Engineer: The target is a bacterial CHRD domain-containing protein: MTVSLGQQNGSGESGSATLTKVGDRTKVVINLQSSSATAISQPAHIHKGSCAKLDPTPQYALTNVRVGKSTTTVNVKLDDLRKGSYAINVHKSMADLKTYVACGDIGSAKPSPSGGSGGYKY

The starting design is a 90-residue minibinder: MSYKELVRAAAEAFLSYNGNKERMKRVIEEMARAIKTGNYTPEEREILEDLLAFLIGFYKYLSSDDKDLKAVFKVEIARFKKLIERLLRQ

This is the structural model for those sequences.
Amino acid sequence: MTVSLGQQNGSGESGSATLTKVGDRTKVVINLQSSSATAISQPAHIHKGSCAKLDPTPQYALTNVRVGKSTTTVNVKLDDLRKGSYAINVHKSMADLKTYVACGDIGSAKPSPSGGSGGYKY
Amino acid sequence: MSYKELVRAAAEAFLSYNGNKERMKRVIEEMARAIKTGNYTPEEREILEDLLAFLIGFYKYLSSDDKDLKAVFKVEIARFKKLIERLLRQ
Repeated sequence: MTVSLGQQNGSGESGSATLTKVGDRTKVVINLQSSSATAISQPAHIHKGSCAKLDPTPQYALTNVRVGKSTTTVNVKLDDLRKGSYAINVHKSMADLKTYVACGDIGSAKPSPSGGSGGYKY
Repeated sequence: MSYKELVRAAAEAFLSYNGNKERMKRVIEEMARAIKTGNYTPEEREILEDLLAFLIGFYKYLSSDDKDLKAVFKVEIARFKKLIERLLRQ
């Protein structure tokens, strides 16, 4: 699945994250673009909540974003991320963790997917 | 300063922190200058830049009562502690 990452705090940083099921784990690939210079290494995490109301305590750490890219396999099922309320958040730098630069909501509390992806029948 | 000397300095500043914030600030400044002017491999430079950014964040953590900053930084403390211990064994 693809999560859109919107800029935060006027950062000029935006892009997407691709989440792929890997057994009982989830591969998270972040790709960011920036209109201006950024810190060389930007911490990234999965947090509970939404981008509008983010729990500041991270649930899962991702590798730092470097040259606009981060790849991590986290020990959580993709379906659990999709069923819960989680967001992918990128911080400006390790030296400024309070400033968010990109964020995207992973999933919703929706009952089930619709439109032929089907879950279900699977 | 050599790569190993800088790693050791960062390790002492973080793992053996004893309340002396001015010493921590001096280590941060010395690392920043060394990274800017020194010769390091690309891998070494990446590690040194991560350690420098971590120490700057740690200095702010020590001086802050901001709960949100403390919550996220505690996750990074655990991660960087493991990294530093591994680097010291090399």

How does it sit?

Analyst: It binds through helices 3 and 4, mostly against target loops. Binder Phe54, Ile56, Val72 and Phe73 cover the target's Met94, Ala95 and Leu97, while binder Glu76 hydrogen-bonds to target His45. Binder Glu46 and Asp50 form salt bridges with target Arg66, as binder Asp66 does with target Lys98. All structures and binding effects here are model predictions, and experiments might show otherwise.

Engineer: Is complex formation favoured or disfavoured by E29K?

Analyst: Neither, in the prediction. This helix 2 position has no steady target contact with either charge. The parent sequence stays.

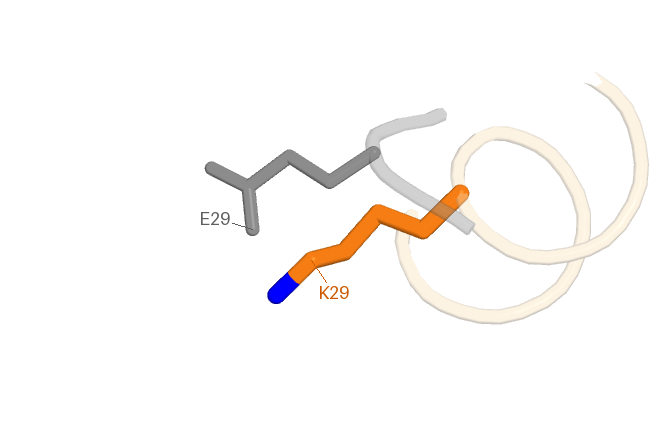
E29K, with no target residue close enough to draw; close-ups show old side chains gray, new ones orange and target residues blue. These views use one predicted model apiece and draw its polar contacts as dashes; only those that persist from model to model count as bonds in the text.

Engineer: Does binding survive L69I intact?

Analyst: Yes, predicted binding is about the same. On helix 4, leucine rests against target Lys98, and isoleucine, equally large and nonpolar, also reaches Leu97. Contacts elsewhere come and go, and Leu69 stays.

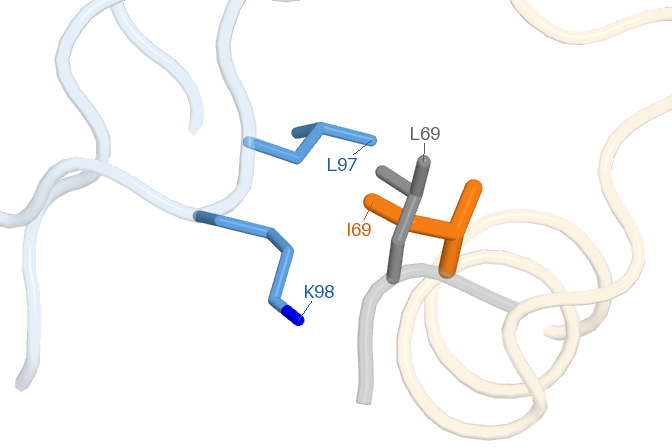
L69I with target Leu97 and Lys98.

Engineer: Do V72P and R79K together leave binding better or worse than the parent sequence?

Analyst: Better, as modelled, and both carry forward. Proline keeps valine's contacts with target Pro58 and Leu97 and adds His91, so its compact ring may fit snugly there. Further along helix 4, lysine hydrogen-bonds to the backbone of target Leu62, where arginine bonds to Asn64. Neither change can be credited separately.

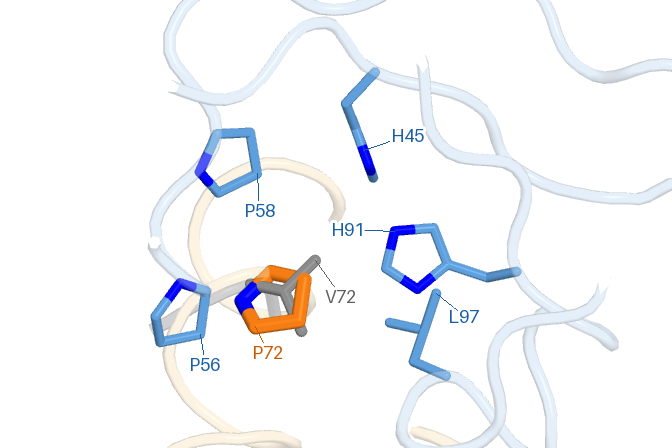
V72P with target His45, Pro56, Pro58, His91 and Leu97.

Engineer: Does A53F favour or disfavour the complex?

Analyst: It is predicted to favour it, and joins the parent sequence. Alanine on helix 3 only grazes target Met94 and Ala95, whereas phenylalanine lies against Ile40, Ser93 and Ala95. The ring probably buries surface that a methyl group cannot reach.

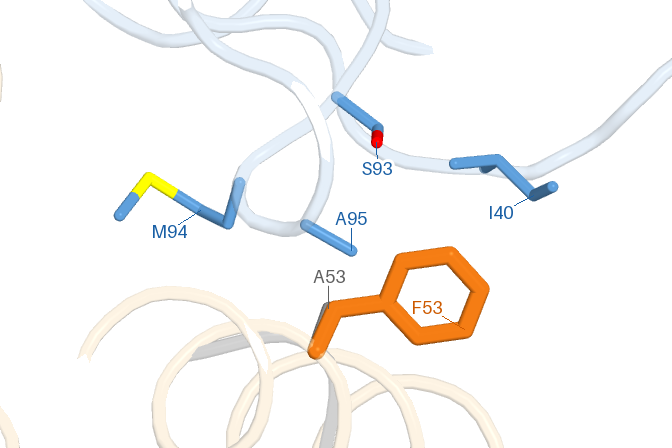
A53F with target Ile40, Ser93, Met94 and Ala95.

Engineer: Does binding hold up with K60A and P72Q?

Analyst: No, it weakens in the model. Alanine cannot make Lys60's hydrogen bond to the target's Ala95 backbone. Glutamine keeps proline's contacts with target Pro58 and His91 and adds hydrogen bonds to the Pro56 backbone and Tyr100, yet the pair still falls short.

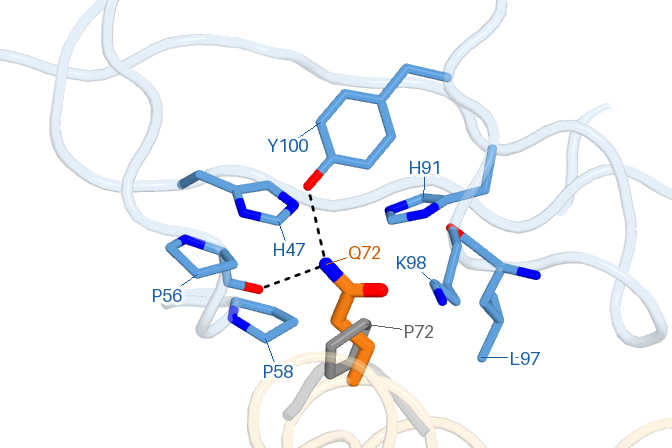
P72Q with target Pro56, Pro58, His91 and Tyr100.

Engineer: Is binding better or worse with L69R and A71S?

Analyst: Far worse, by prediction. In the parent sequence, Leu69 nestles against target Leu97 and Lys98, but arginine finds no steady contact, perhaps repelled by that lysine. Serine loosens Ala71's packing against target Thr57. Both changes put polar groups at nonpolar contacts, so either could be responsible.

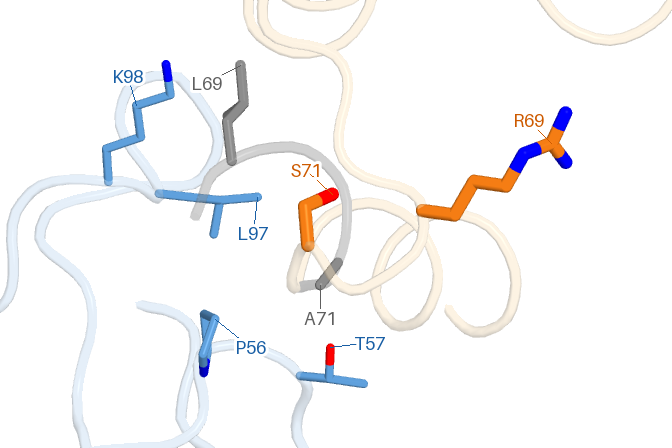
L69R and A71S with target Pro56, Thr57, Leu97 and Lys98.

Engineer: Is complex formation favoured by I56V with L69P?

Analyst: It is strongly disfavoured in the model. The shorter valine loses Ile56's contact with target Ala95, and proline only brushes Leu69's partners, Leu97 and Lys98. Both residues remain nonpolar, which suggests that reach matters too, though proline may also disturb the helix.

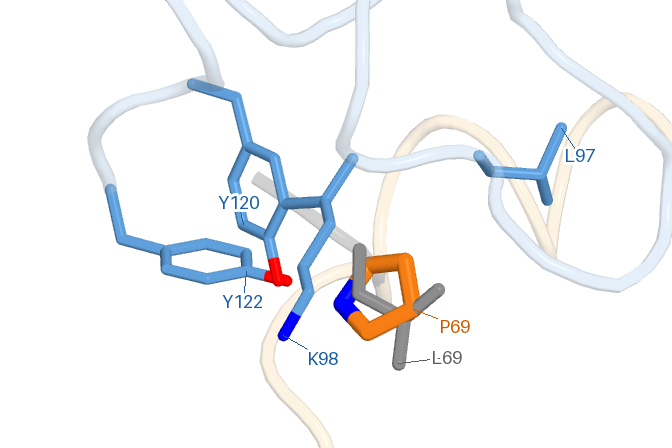
L69P with target Leu97 and Lys98.

Engineer: Does binding come through F54L and E76M intact?

Analyst: No, predicted binding drops sharply. Leucine still meets target Met94, as Phe54 does. Methionine keeps Glu76's packing against target Pro43 and Met94 and adds Leu97, but loses the hydrogen bond to His45. That bond is a plausible cause, although binder Pro72, Phe73 and Lys79 also lose contacts.

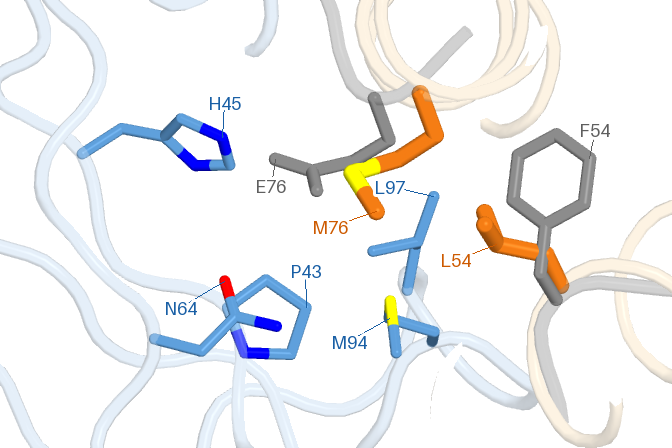
F54L and E76M with target Pro43, His45, Met94 and Leu97.

Engineer: Does E76R leave binding better or worse?

Analyst: Far worse, as computed, with no reliable pose from which to read new contacts. This single change shows that the position matters. Glutamate can accept a hydrogen bond from target His45, while the longer, positive arginine is a donor and presumably suits that spot poorly.

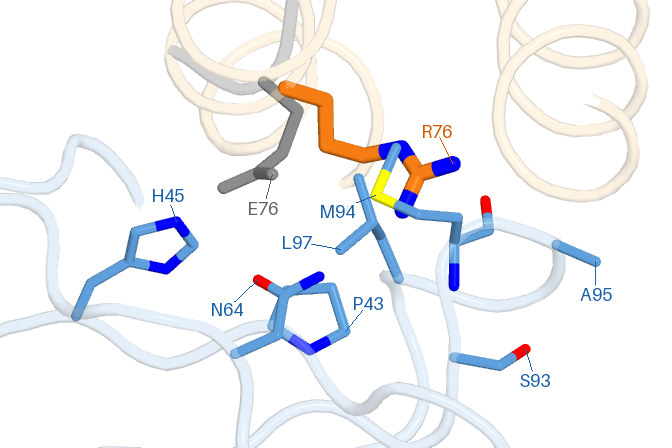
E76R laid onto the earlier design's pose, with target Pro43, His45 and Met94.

Engineer: Do D66Y and F73V favour or disfavour the complex?

Analyst: They are predicted to disfavour it heavily. In the binder's loop, tyrosine still touches target Lys98 but gives up aspartate's salt bridge. Phe73 spans target Met94 and Leu97, while valine hardly reaches Leu97. Charge pairing and nonpolar packing go together, so their shares are unclear.

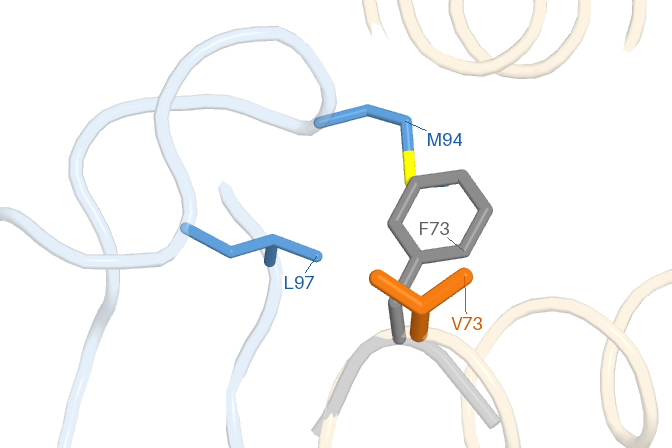
F73V with target Met94 and Leu97.

Engineer: Does binding survive F73W with E76V?

Analyst: No, it is expected to weaken greatly. Tryptophan keeps target Leu97 but loses Met94. Valine also rests on Leu97, abandoning Glu76's contacts with Pro43, Met94 and His45. With the glutamate gone too, this mutant cannot tell us whether tryptophan alone would be tolerated.

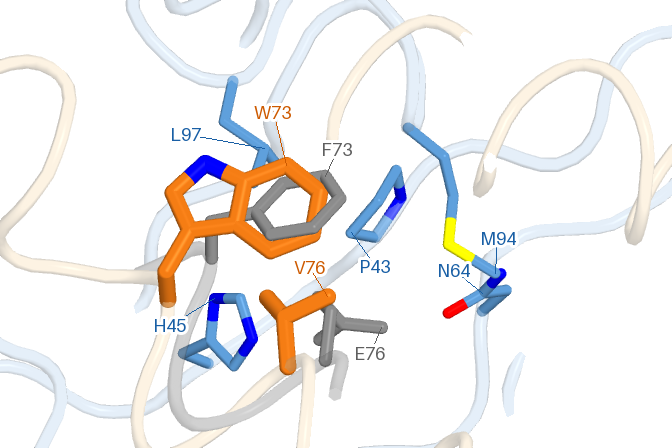
F73W and E76V with target Pro43, His45, Met94 and Leu97.

Engineer: Is binding better or worse with P72L and F73K?

Analyst: Far worse in the prediction. Leucine keeps proline's contact with target His91 but trades Pro58 for Leu97. Lysine holds neither of Phe73's partners, Met94 and Leu97. A charge probably suits that greasy patch badly, though the leucine may contribute.

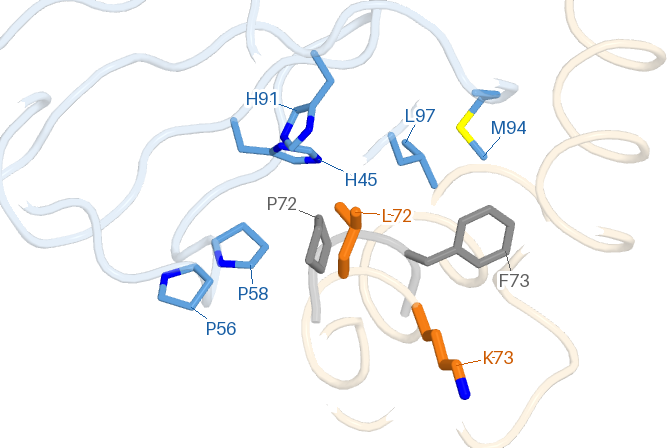
P72L and F73K with target Pro58, His91, Met94 and Leu97.

Engineer: Is the complex favoured or disfavoured by K60H?

Analyst: Disfavoured, as modelled. Histidine only skims target Ala95, and lysine's hydrogen bond to that backbone disappears, as it does with alanine. Reaching it from helix 3 seems to take a long, flexible donor.

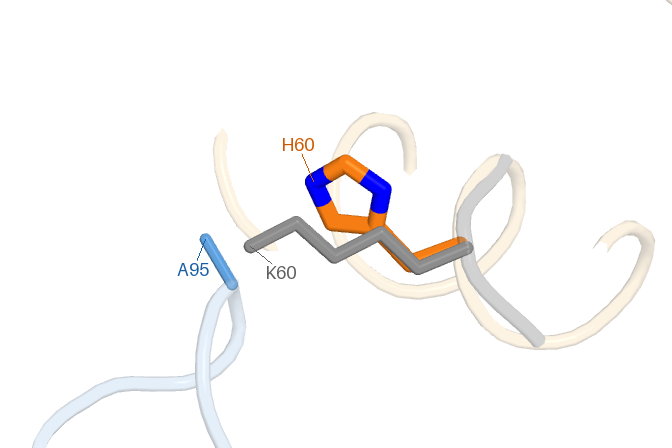
K60H with target Ala95.

Engineer: Does binding stay intact with D68N and E85A?

Analyst: Yes, and it is predicted to improve, so both enter the parent sequence. Asp68 lies loosely by target Pro56 and Lys98, and asparagine adds only glancing contact with Leu97 and Tyr100. Position 85 has no steady target contact either way. Both changes remove a negative charge, but the contacts don't explain the gain.

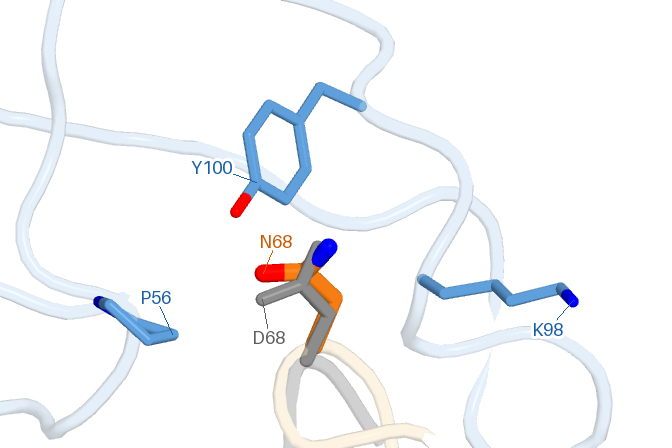
D68N with target Pro56, Lys98 and Tyr100.

Engineer: Do A71K and V75K leave binding better or worse?

Analyst: Far worse, by prediction, and the pose is too uncertain to assign contacts. In the parent sequence, Ala71 sits against target Pro56 and Thr57, and Val75 against Pro58. Long, charged side chains may crowd this close-fitting face of helix 4.

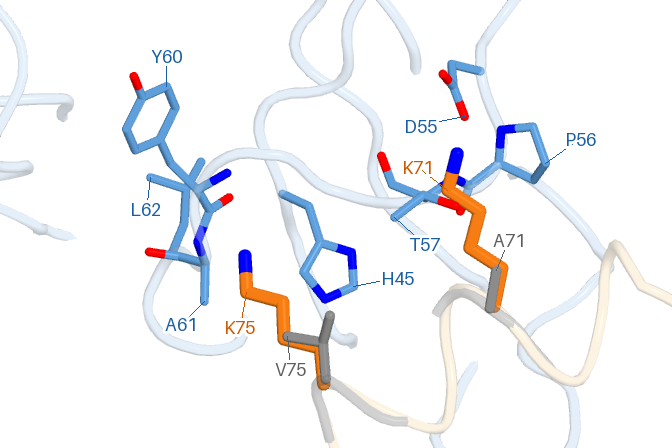
A71K and V75K laid onto the earlier design's pose, with target Pro56, Thr57 and Ala61.

Engineer: Does F73A favour or disfavour complex formation?

Analyst: The model disfavours it. Alanine loses target Met94 and scarcely touches Leu97, and binder Ala71 and Pro72 also shed contacts. Made alone, this change supports the inference that the phenylalanine ring helps seat helix 4.

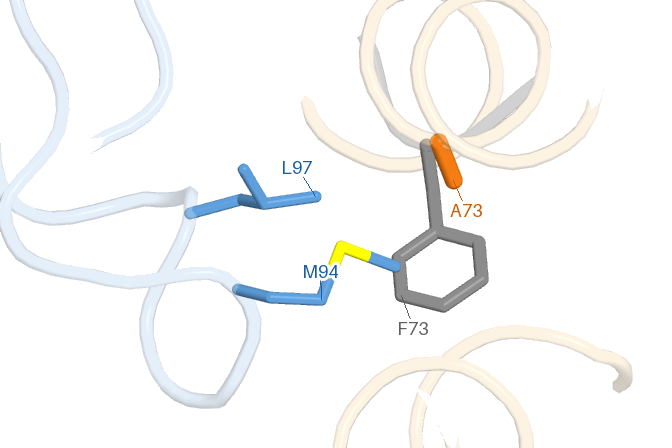
F73A with target Met94 and Leu97.

Engineer: Which design comes out best overall?

Analyst: The one carrying A53F, D68N, V72P, R79K and E85A. It is predicted to bind far better than the start, with a confidently modelled interface.

Its sequence is: MSYKELVRAAAEAFLSYNGNKERMKRVIEEMARAIKTGNYTPEEREILEDLLFFLIGFYKYLSSDDKNLKAPFKVEIAKFKKLIARLLRQ

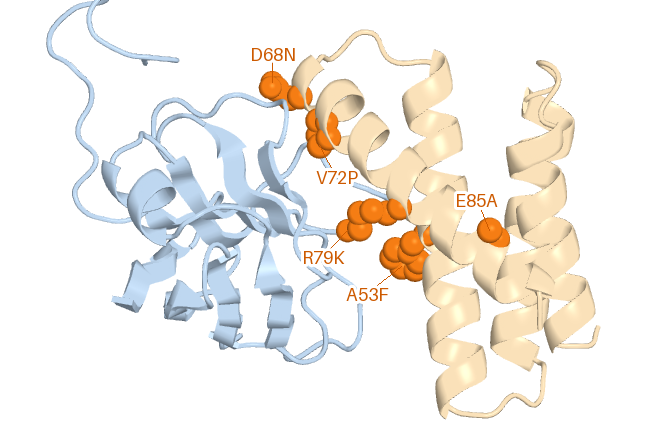
The final complex, with the target pale blue, the binder pale orange and side chains that differ from the start as orange spheres.

Engineer: What does this target want from a binder?

Analyst: The predictions favour nonpolar cover for the target loop from Ser93 to Leu97. On the binder, that means phenylalanine at 53 and 73, leucine or isoleucine at 69, and probably keeping Phe54 and Ile56. Against target Pro56 to Pro58 they favour compact Ala71, Pro72 and Val75, though these positions only change in paired mutants.

The polar contacts to keep are binder Glu76 to target His45 and binder Lys60 to the target's Ala95 backbone. The best design also has binder Lys79 bonding to target Leu62 and Asn64, and retains the acidic residues facing target Arg66 and Lys98. The predictions argue against replacing Glu76 or Lys60, shrinking Phe73, or putting long, positive side chains on the nonpolar face of helix 4.